Reading a nanobody interface on a bacterial UPF0434 protein

A loop methionine, with a proline and a leucine close by, marks a largely hydrophobic site on the bacterial UPF0434 protein GEMMAAP_01625. Our binder is a nanobody, numbered sequentially along its chain. Every structure and binding outcome here is computed rather than measured.

Target sequence: MSLAPELLKILVCPKSKAPLEYHAGPPEVLVCRESRLVYKVQDGIPVMLIEEAEPLDDAMYPPAA

Starting nanobody: QVKLQESGGGLVQPGGSLRLSCASSVPVSSIDLMGWYRQAPGKQRELVAGIYRDGSTFYADSVKGRFTISRDDAKNTVFLQMNSLTTEDTAVYYCNAYRIIDYMLYHYWGQGTQVTVSS

Backbone model:
Amino acid sequence: MSLAPELLKILVCPKSKAPLEYHAGPPEVLVCRESRLVYKVQDGIPVMLIEEAEPLDDAMYPPAA
Amino acid sequence: QVKLQESGGGLVQPGGSLRLSCASSVPVSSIDLMGWYRQAPGKQRELVAGIYRDGSTFYADSVKGRFTISRDDAKNTVFLQMNSLTTEDTAVYYCNAYRIIDYMLYHYWGQGTQVTVSS
């Protein structure tokens, strides 16, 4: 099950409170450009824990053109 | 833990109406997004309608104009008014809720209520 699109309106980065950018994957993730963190999504449920987030790698998740 | 209990399903003739209820074990005003999904036999579960904490609503195209979602904070209940029903509305209807607590998303489903539209 993937993330419901309607959730993007109410989800924010726990560190920066900024909006999140969704990537369907694989892997399914939410990217915070402000905090430079990547949160994994497991079966449509984001894991919104700063200590489990990965650093943002622009080569992997380039900004939109 | 949020518990959701649907009611109001049943058998109805085409053109008829039903009102589904979803009672919540917590204040519905504390829920960030509540809504309804449905699943017909052999089909994927699909969105029907939703209501955000701020009261704004959204609907699947297939139900716009016929279905209305609403919330009664005093009763801790979300309703789905279904009018002009057709056989294509036959499905199990599931209430769901999303809550954000300390930025964590929690997701809850009810057990479902059967709606059958048939002559």

Each trial makes substitutions in the current lead, the best binder so far.

1. CDR2 Ser56 hydrogen-bonds to target Lys9, and CDR3 Tyr103 rests against target Val12, Pro14 and Lys17. Does p.Ser56Asn + p.Tyr103Ile weaken or strengthen binding? It weakens it greatly, by prediction, and no reliable pose emerges. Isoleucine may cover that patch less well than a flat ring, though either substitution could be responsible.

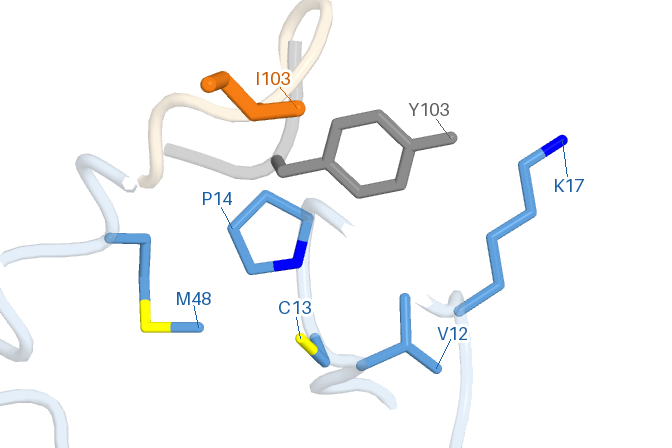
p.Tyr103Ile overlaid on the lead's pose near target Val12, Pro14 and Lys17, with the old side chain gray, the new orange and target residues blue. The close-ups each come from a single predicted structure, whose polar contacts are dashed; only those that persist from model to model count as bonds in the text.

2. In CDR3, Met104 touches target Met48 and Leu49, while Leu105 meets target Leu7, Leu11 and Pro46. Which way does affinity move with p.Met104Lys + p.Leu105Trp? Steeply downward in the prediction, leaving the pose uncertain. A charge and a bulky ring could each be awkward among these nonpolar side chains.

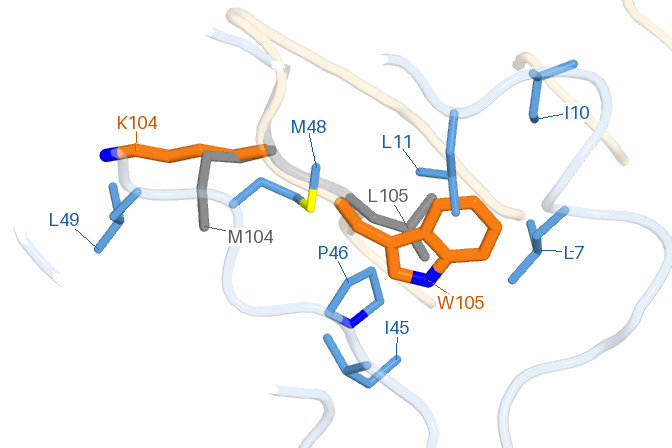
p.Met104Lys + p.Leu105Trp overlaid on the lead's pose near target Leu11, Met48 and Leu49.

3. CDR1 Leu33 grazes target Glu6, Leu7 and Ile10, and binder Tyr103 covers the target's Pro14 patch. Can you tell whether p.Leu33Phe + p.Tyr103Pro damages the interface? Yes, predicted binding suffers badly, and the binder cannot be placed reliably. Proline removes the aromatic ring and constrains the backbone, but phenylalanine may share the blame.

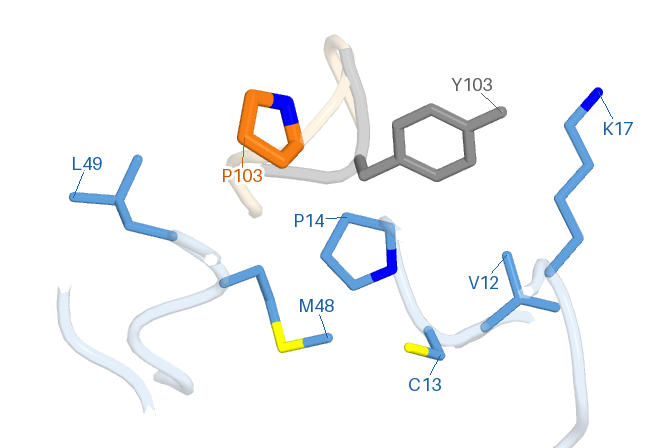
p.Tyr103Pro overlaid on the lead's pose near target Val12, Pro14 and Lys17.

4. CDR2 Tyr52 hydrogen-bonds to the backbone of target Glu6 and touches target Lys9 and Ile10. CDR2 Phe58 meets target Glu6, and CDR3 Tyr98 meets target Leu7. Does p.Tyr52Trp + p.Phe58Leu + p.Tyr98Leu improve complementarity? No, predicted binding is far worse, without a dependable pose. Reshaping so much at once probably spoils the fit against this helix.

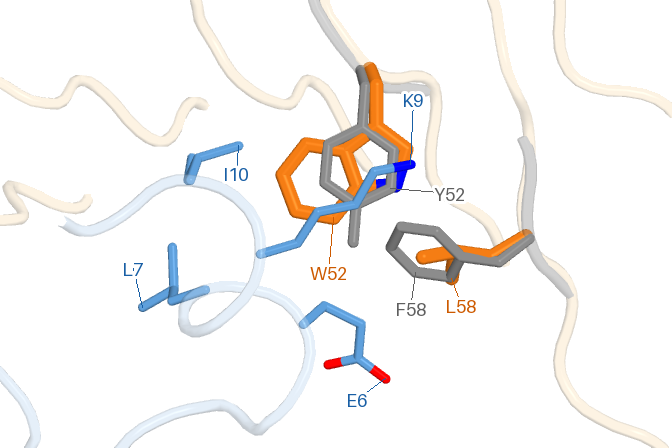
p.Tyr52Trp + p.Phe58Leu overlaid on the lead's pose near target Glu6, Lys9 and Ile10.

5. Binder Ser56 still hydrogen-bonds to target Lys9. Does p.Ser56Arg weaken or strengthen binding? It strengthens predicted binding and joins the current lead. Arg56 has no lasting target contact, so the serine's bond appears dispensable. Framework Tyr37 and Arg45 now reach target Met1, and binder Tyr98 reaches target Ile45, suggesting an indirect benefit.

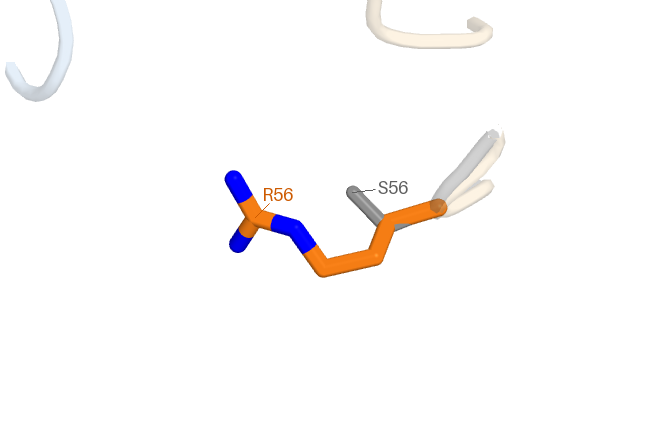
p.Ser56Arg, with the old binder overlaid on the new pose and no target residue close enough to draw.

6. Binder Leu33 now lies against target Leu7, while binder Tyr52 keeps its backbone bond and touches target Glu6 and Ile10. Where does affinity go with p.Leu33Tyr + p.Tyr52Leu? Far downward, the model predicts, with no trustworthy pose. Added bulk at one position and a lost hydroxyl at the other are both plausible causes.

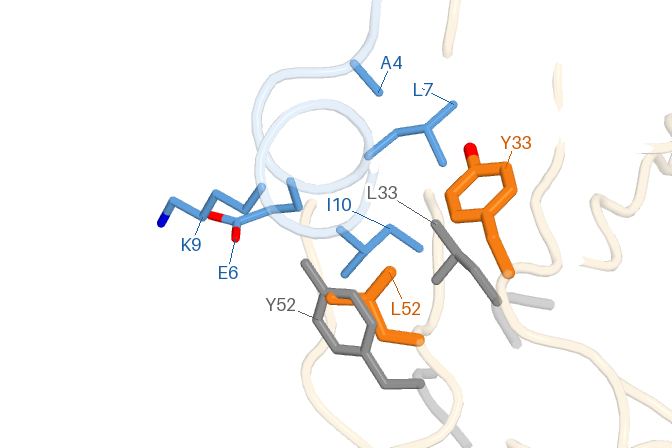
p.Leu33Tyr + p.Tyr52Leu near target Glu6, Leu7 and Ile10.

7. Does p.Tyr52Leu alone, replacing the ring beside target Glu6 and Ile10, damage the interface? Yes, predicted binding suffers severely, and the pose is unresolved. Leucine's side chain cannot hydrogen-bond, and with these neighbours the binder seems to need tyrosine's bond or its bulk.

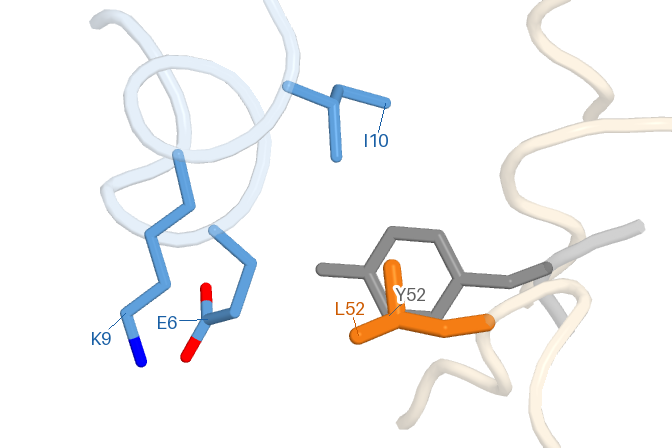
p.Tyr52Leu near target Glu6, Lys9 and Ile10.

8. Does p.Leu33Tyr alone, enlarging the side chain against target Leu7, improve complementarity? No, computed binding worsens greatly, and no convincing pose forms. The ring may lack room among the current lead's other side chains.

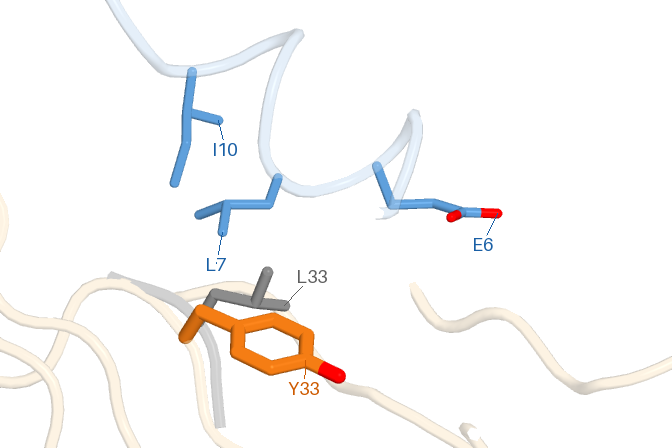
p.Leu33Tyr overlaid on the lead's pose near target Glu6, Leu7 and Ile10.

9. CDR2 Thr57 and Tyr59 make no persistent contact with the target. Does p.Thr57Tyr + p.Tyr59Thr weaken or strengthen binding? It strengthens it in the prediction, and both substitutions are carried forward. Neither new residue engages the target steadily, so contacts do not explain the gain.

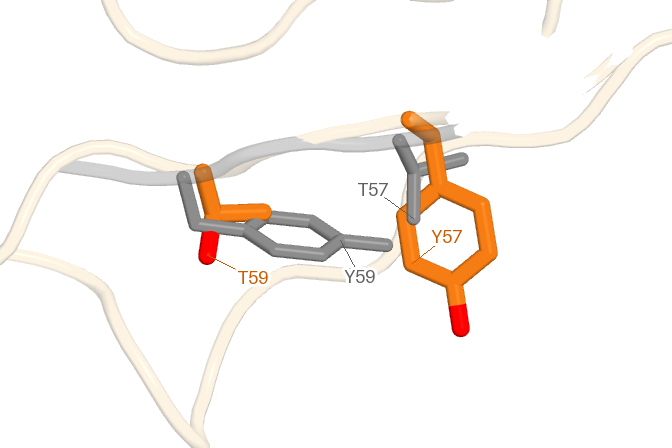
p.Thr57Tyr + p.Tyr59Thr, with no target residue close enough to draw.

10. In this updated lead, binder Leu33 still meets target Leu7, and binder Tyr52 meets target Glu6 and Ile10. Which direction does affinity take with p.Leu33Tyr + p.Tyr52Leu here? Sharply downward by prediction, again without a reliable pose. The swap at binder positions 57 and 59 apparently does not help accommodate this pair.

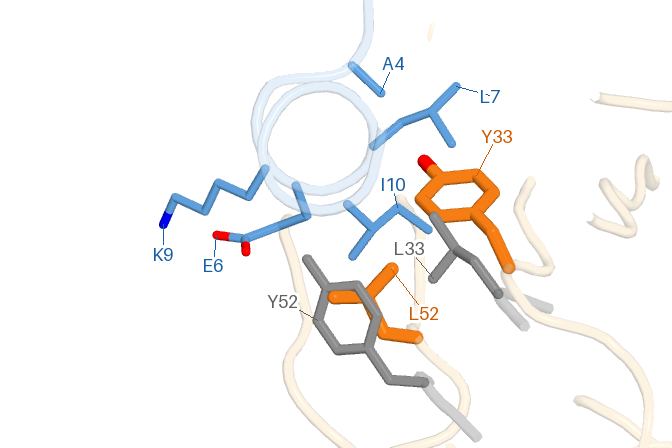
p.Leu33Tyr + p.Tyr52Leu near target Ala4, Glu6, Leu7 and Ile10.

11. Binder Leu33 and Tyr98 both touch target Leu7, and Tyr98 also reaches target Ile45. Would you say p.Leu33Tyr + p.Tyr98Ala damages the interface? Yes, modelled binding suffers heavily, and the placement is uncertain. Alanine might free space for the new ring, but any such relief seems insufficient here.

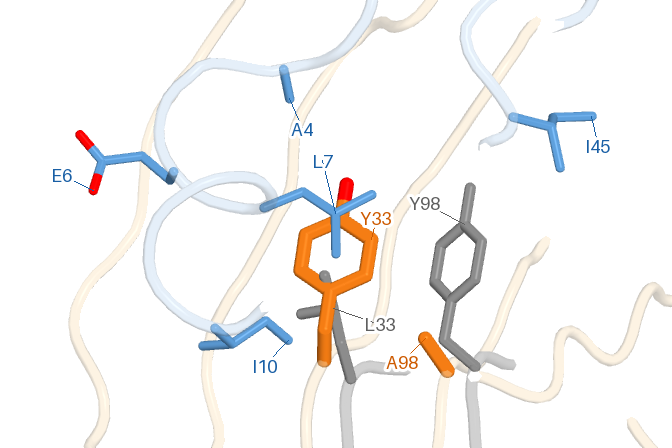
p.Leu33Tyr + p.Tyr98Ala near target Leu7, Ile10 and Ile45.

12. Binder Leu33, Phe58 and CDR3 His107 touch target Leu7, Glu6 and Ile45, respectively. Does p.Leu33Asn + p.Phe58Leu + p.Leu33Asn's companion p.His107Tyr improve complementarity? No, predicted binding is much worse, with no settled pose. A polar amide may suit target Leu7 poorly, though the three effects cannot be separated.

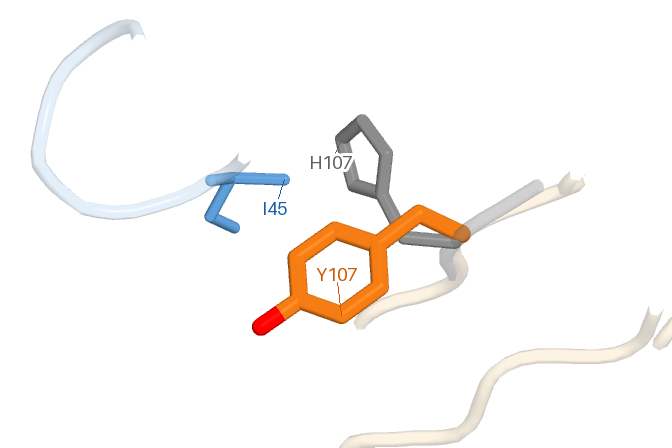
p.His107Tyr overlaid on the lead's pose near target Ile45.

13. Binder Tyr52 and Phe58 flank target Glu6. Binder Leu105 touches target Leu11, Pro46 and Met48, and shares a backbone hydrogen bond with that methionine. Does p.Tyr52Trp + p.Phe58Gly + p.Leu105Asn weaken or strengthen binding? It weakens predicted binding, and the pose changes. Binder Trp52 meets target Leu3, Leu7, Ile45 and Pro46 and bonds to the backbone of target Gly44. Binder Gly58 skims target Asp43 and Ile45, while binder Asn105 moves to target Pro14. These contacts probably fail to replace leucine's hydrophobic anchoring.

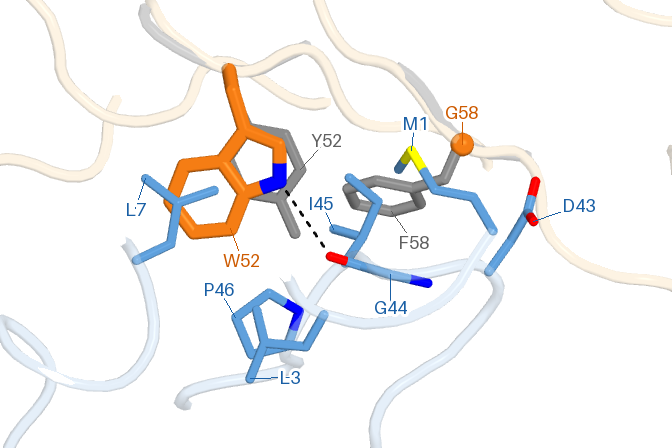
p.Tyr52Trp + p.Phe58Gly near target Leu3, Gly44 and Ile45, with the old binder overlaid on the new pose.

14. Binder Leu33 and Tyr98 share target Leu7, Tyr98 also meets target Ile45, and binder Tyr52 bonds to target Glu6. Which way does affinity move with p.Leu33Tyr + p.Tyr52Leu + p.Tyr98Ala? Upward in the prediction, making this the current lead. Binder Tyr33 covers target Ala4 and Leu7, binder Leu52 touches target Glu6 and Ile10 without the bond, and Ala98 loses steady contact. Framework Tyr37 gains target Ile45, and framework Leu47 gains target Leu3 and Ala4. The contacts with target Met1 disappear, as does that of binder Phe58 with target Glu6. Given trials 10 and 11, Tyr33 probably fits only when both other tyrosines shrink.

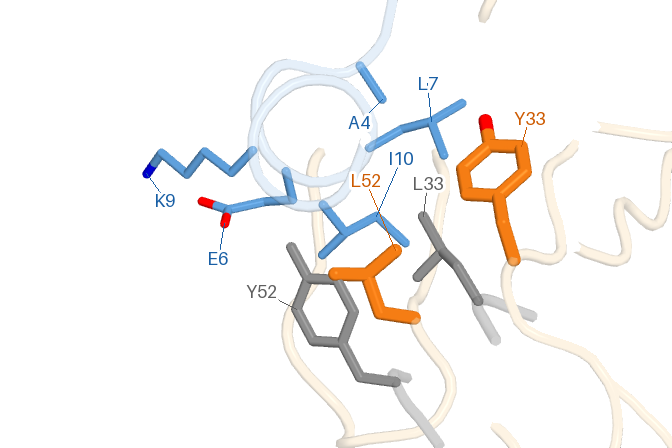
p.Leu33Tyr + p.Tyr52Leu near target Ala4, Glu6, Leu7 and Ile10.

15. CDR1 Asp32 brushes target Ile10, and binder Tyr103 remains against target Val12, Pro14 and Lys17. Does p.Asp32Leu + p.Tyr103Arg damage the interface? Yes, predicted binding suffers greatly, leaving no credible pose. Arginine gives up the ring and brings positive charge near the target's lysine, although the leucine may also contribute.

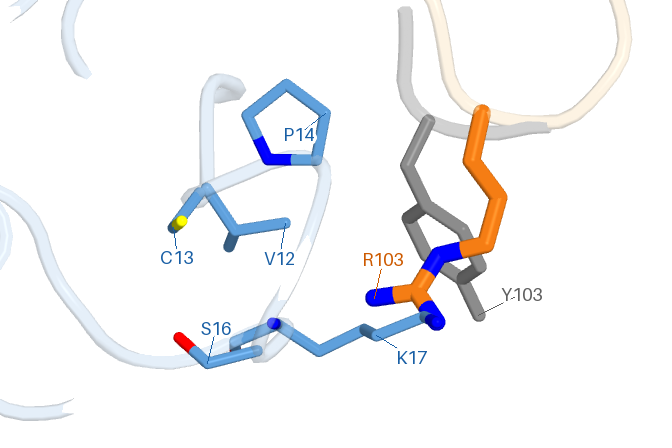
p.Tyr103Arg overlaid on the lead's pose near target Val12, Pro14 and Lys17.

16. Binder Tyr33 covers target Ala4 and Leu7, binder Leu52 meets target Glu6 and Ile10, and binder Met104 touches target Pro14, Leu49 and Ile50. Does p.Tyr33Leu + p.Leu52Tyr + p.Met104Leu improve complementarity? No, predicted binding worsens and the pose shifts. Binder Leu33 keeps only target Leu7, binder Tyr52 regains its backbone bond, and binder Leu104 meets target Met48 and Leu49. Several starting contacts return, but the framework leaves target Leu3, Ala4 and Ile45, a loss that may outweigh them.

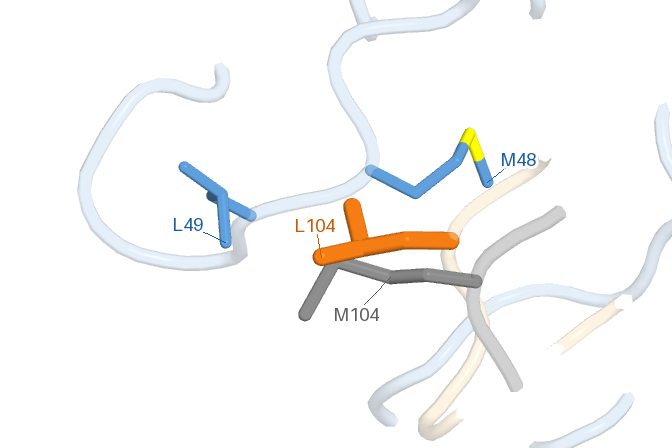
p.Met104Leu near target Met48 and Leu49, with the old binder overlaid on the new pose.

17. Binder Tyr103 lies on the target's Pro14 patch, while binder His107 touches target Ile45 and hydrogen-bonds to the backbone of target Pro46. Does p.Tyr103Glu + p.His107Trp weaken or strengthen binding? It weakens predicted binding drastically, and no dependable pose remains. Glutamate could pair with target Lys17 but offers little nonpolar surface, and tryptophan may be too large to keep histidine's bond.

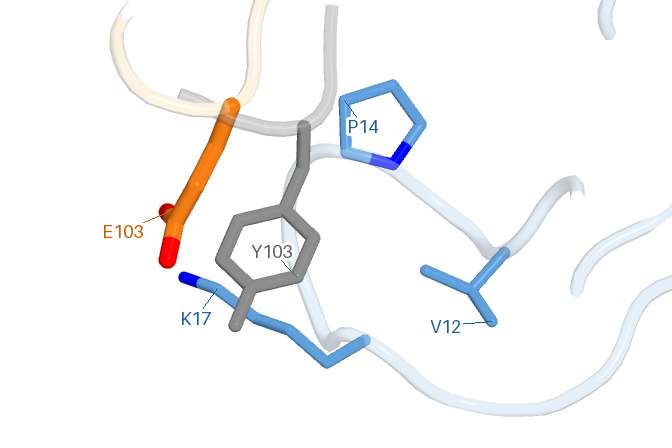
p.Tyr103Glu overlaid on the lead's pose near target Val12, Pro14 and Lys17.

The best design overall comes from trial 14 and carries p.Leu33Tyr + p.Tyr52Leu + p.Ser56Arg + p.Thr57Tyr + p.Tyr59Thr + p.Tyr98Ala. It is predicted to bind far better than the start, with a confidently modelled interface.

Final nanobody: QVKLQESGGGLVQPGGSLRLSCASSVPVSSIDYMGWYRQAPGKQRELVAGILRDGRYFTADSVKGRFTISRDDAKNTVFLQMNSLTTEDTAVYYCNAARIIDYMLYHYWGQGTQVTVSS

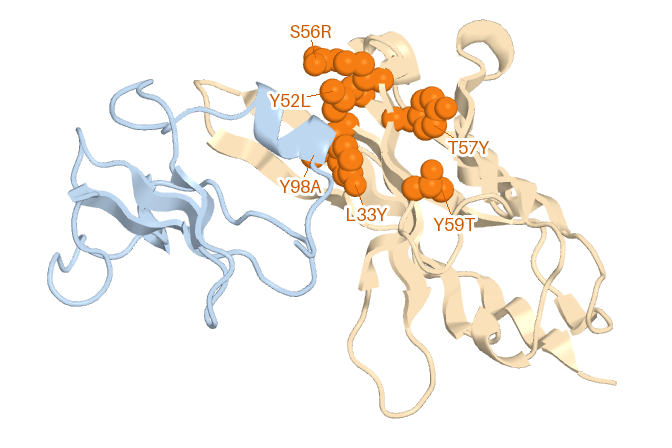
The final complex, with the target pale blue, the binder pale orange and side chains that differ from the start as orange spheres.

So what does this target want? The predictions favor broad hydrophobic coverage. Near its N-terminus, that means binder Tyr33 on target Ala4 and Leu7 and binder Leu52 on target Glu6 and Ile10, with a small Ala98 alongside. Binder Leu47 and Phe58 cover target Leu3 to Pro5, while binder Tyr37, His107 and Trp109 gather around target Ile45.

In CDR3, they favor an aromatic Tyr103 on target Val12, Pro14 and Lys17, a flexible nonpolar Met104 near target Leu49 and Ile50, and an aliphatic Leu105 on target Leu11 and Met48. Binder Tyr106 adds contact with target Leu49, and hydrogen bonds to the backbone of target Pro46 and Met48 complete the fit.

The predictions disfavor variants that replace binder Tyr103 or put charged, polar or bulky side chains in place of Met104 and Leu105, although those substitutions always came with others. They also warn against introducing Tyr33 or Leu52 piecemeal, since these are favored only together and with Ala98.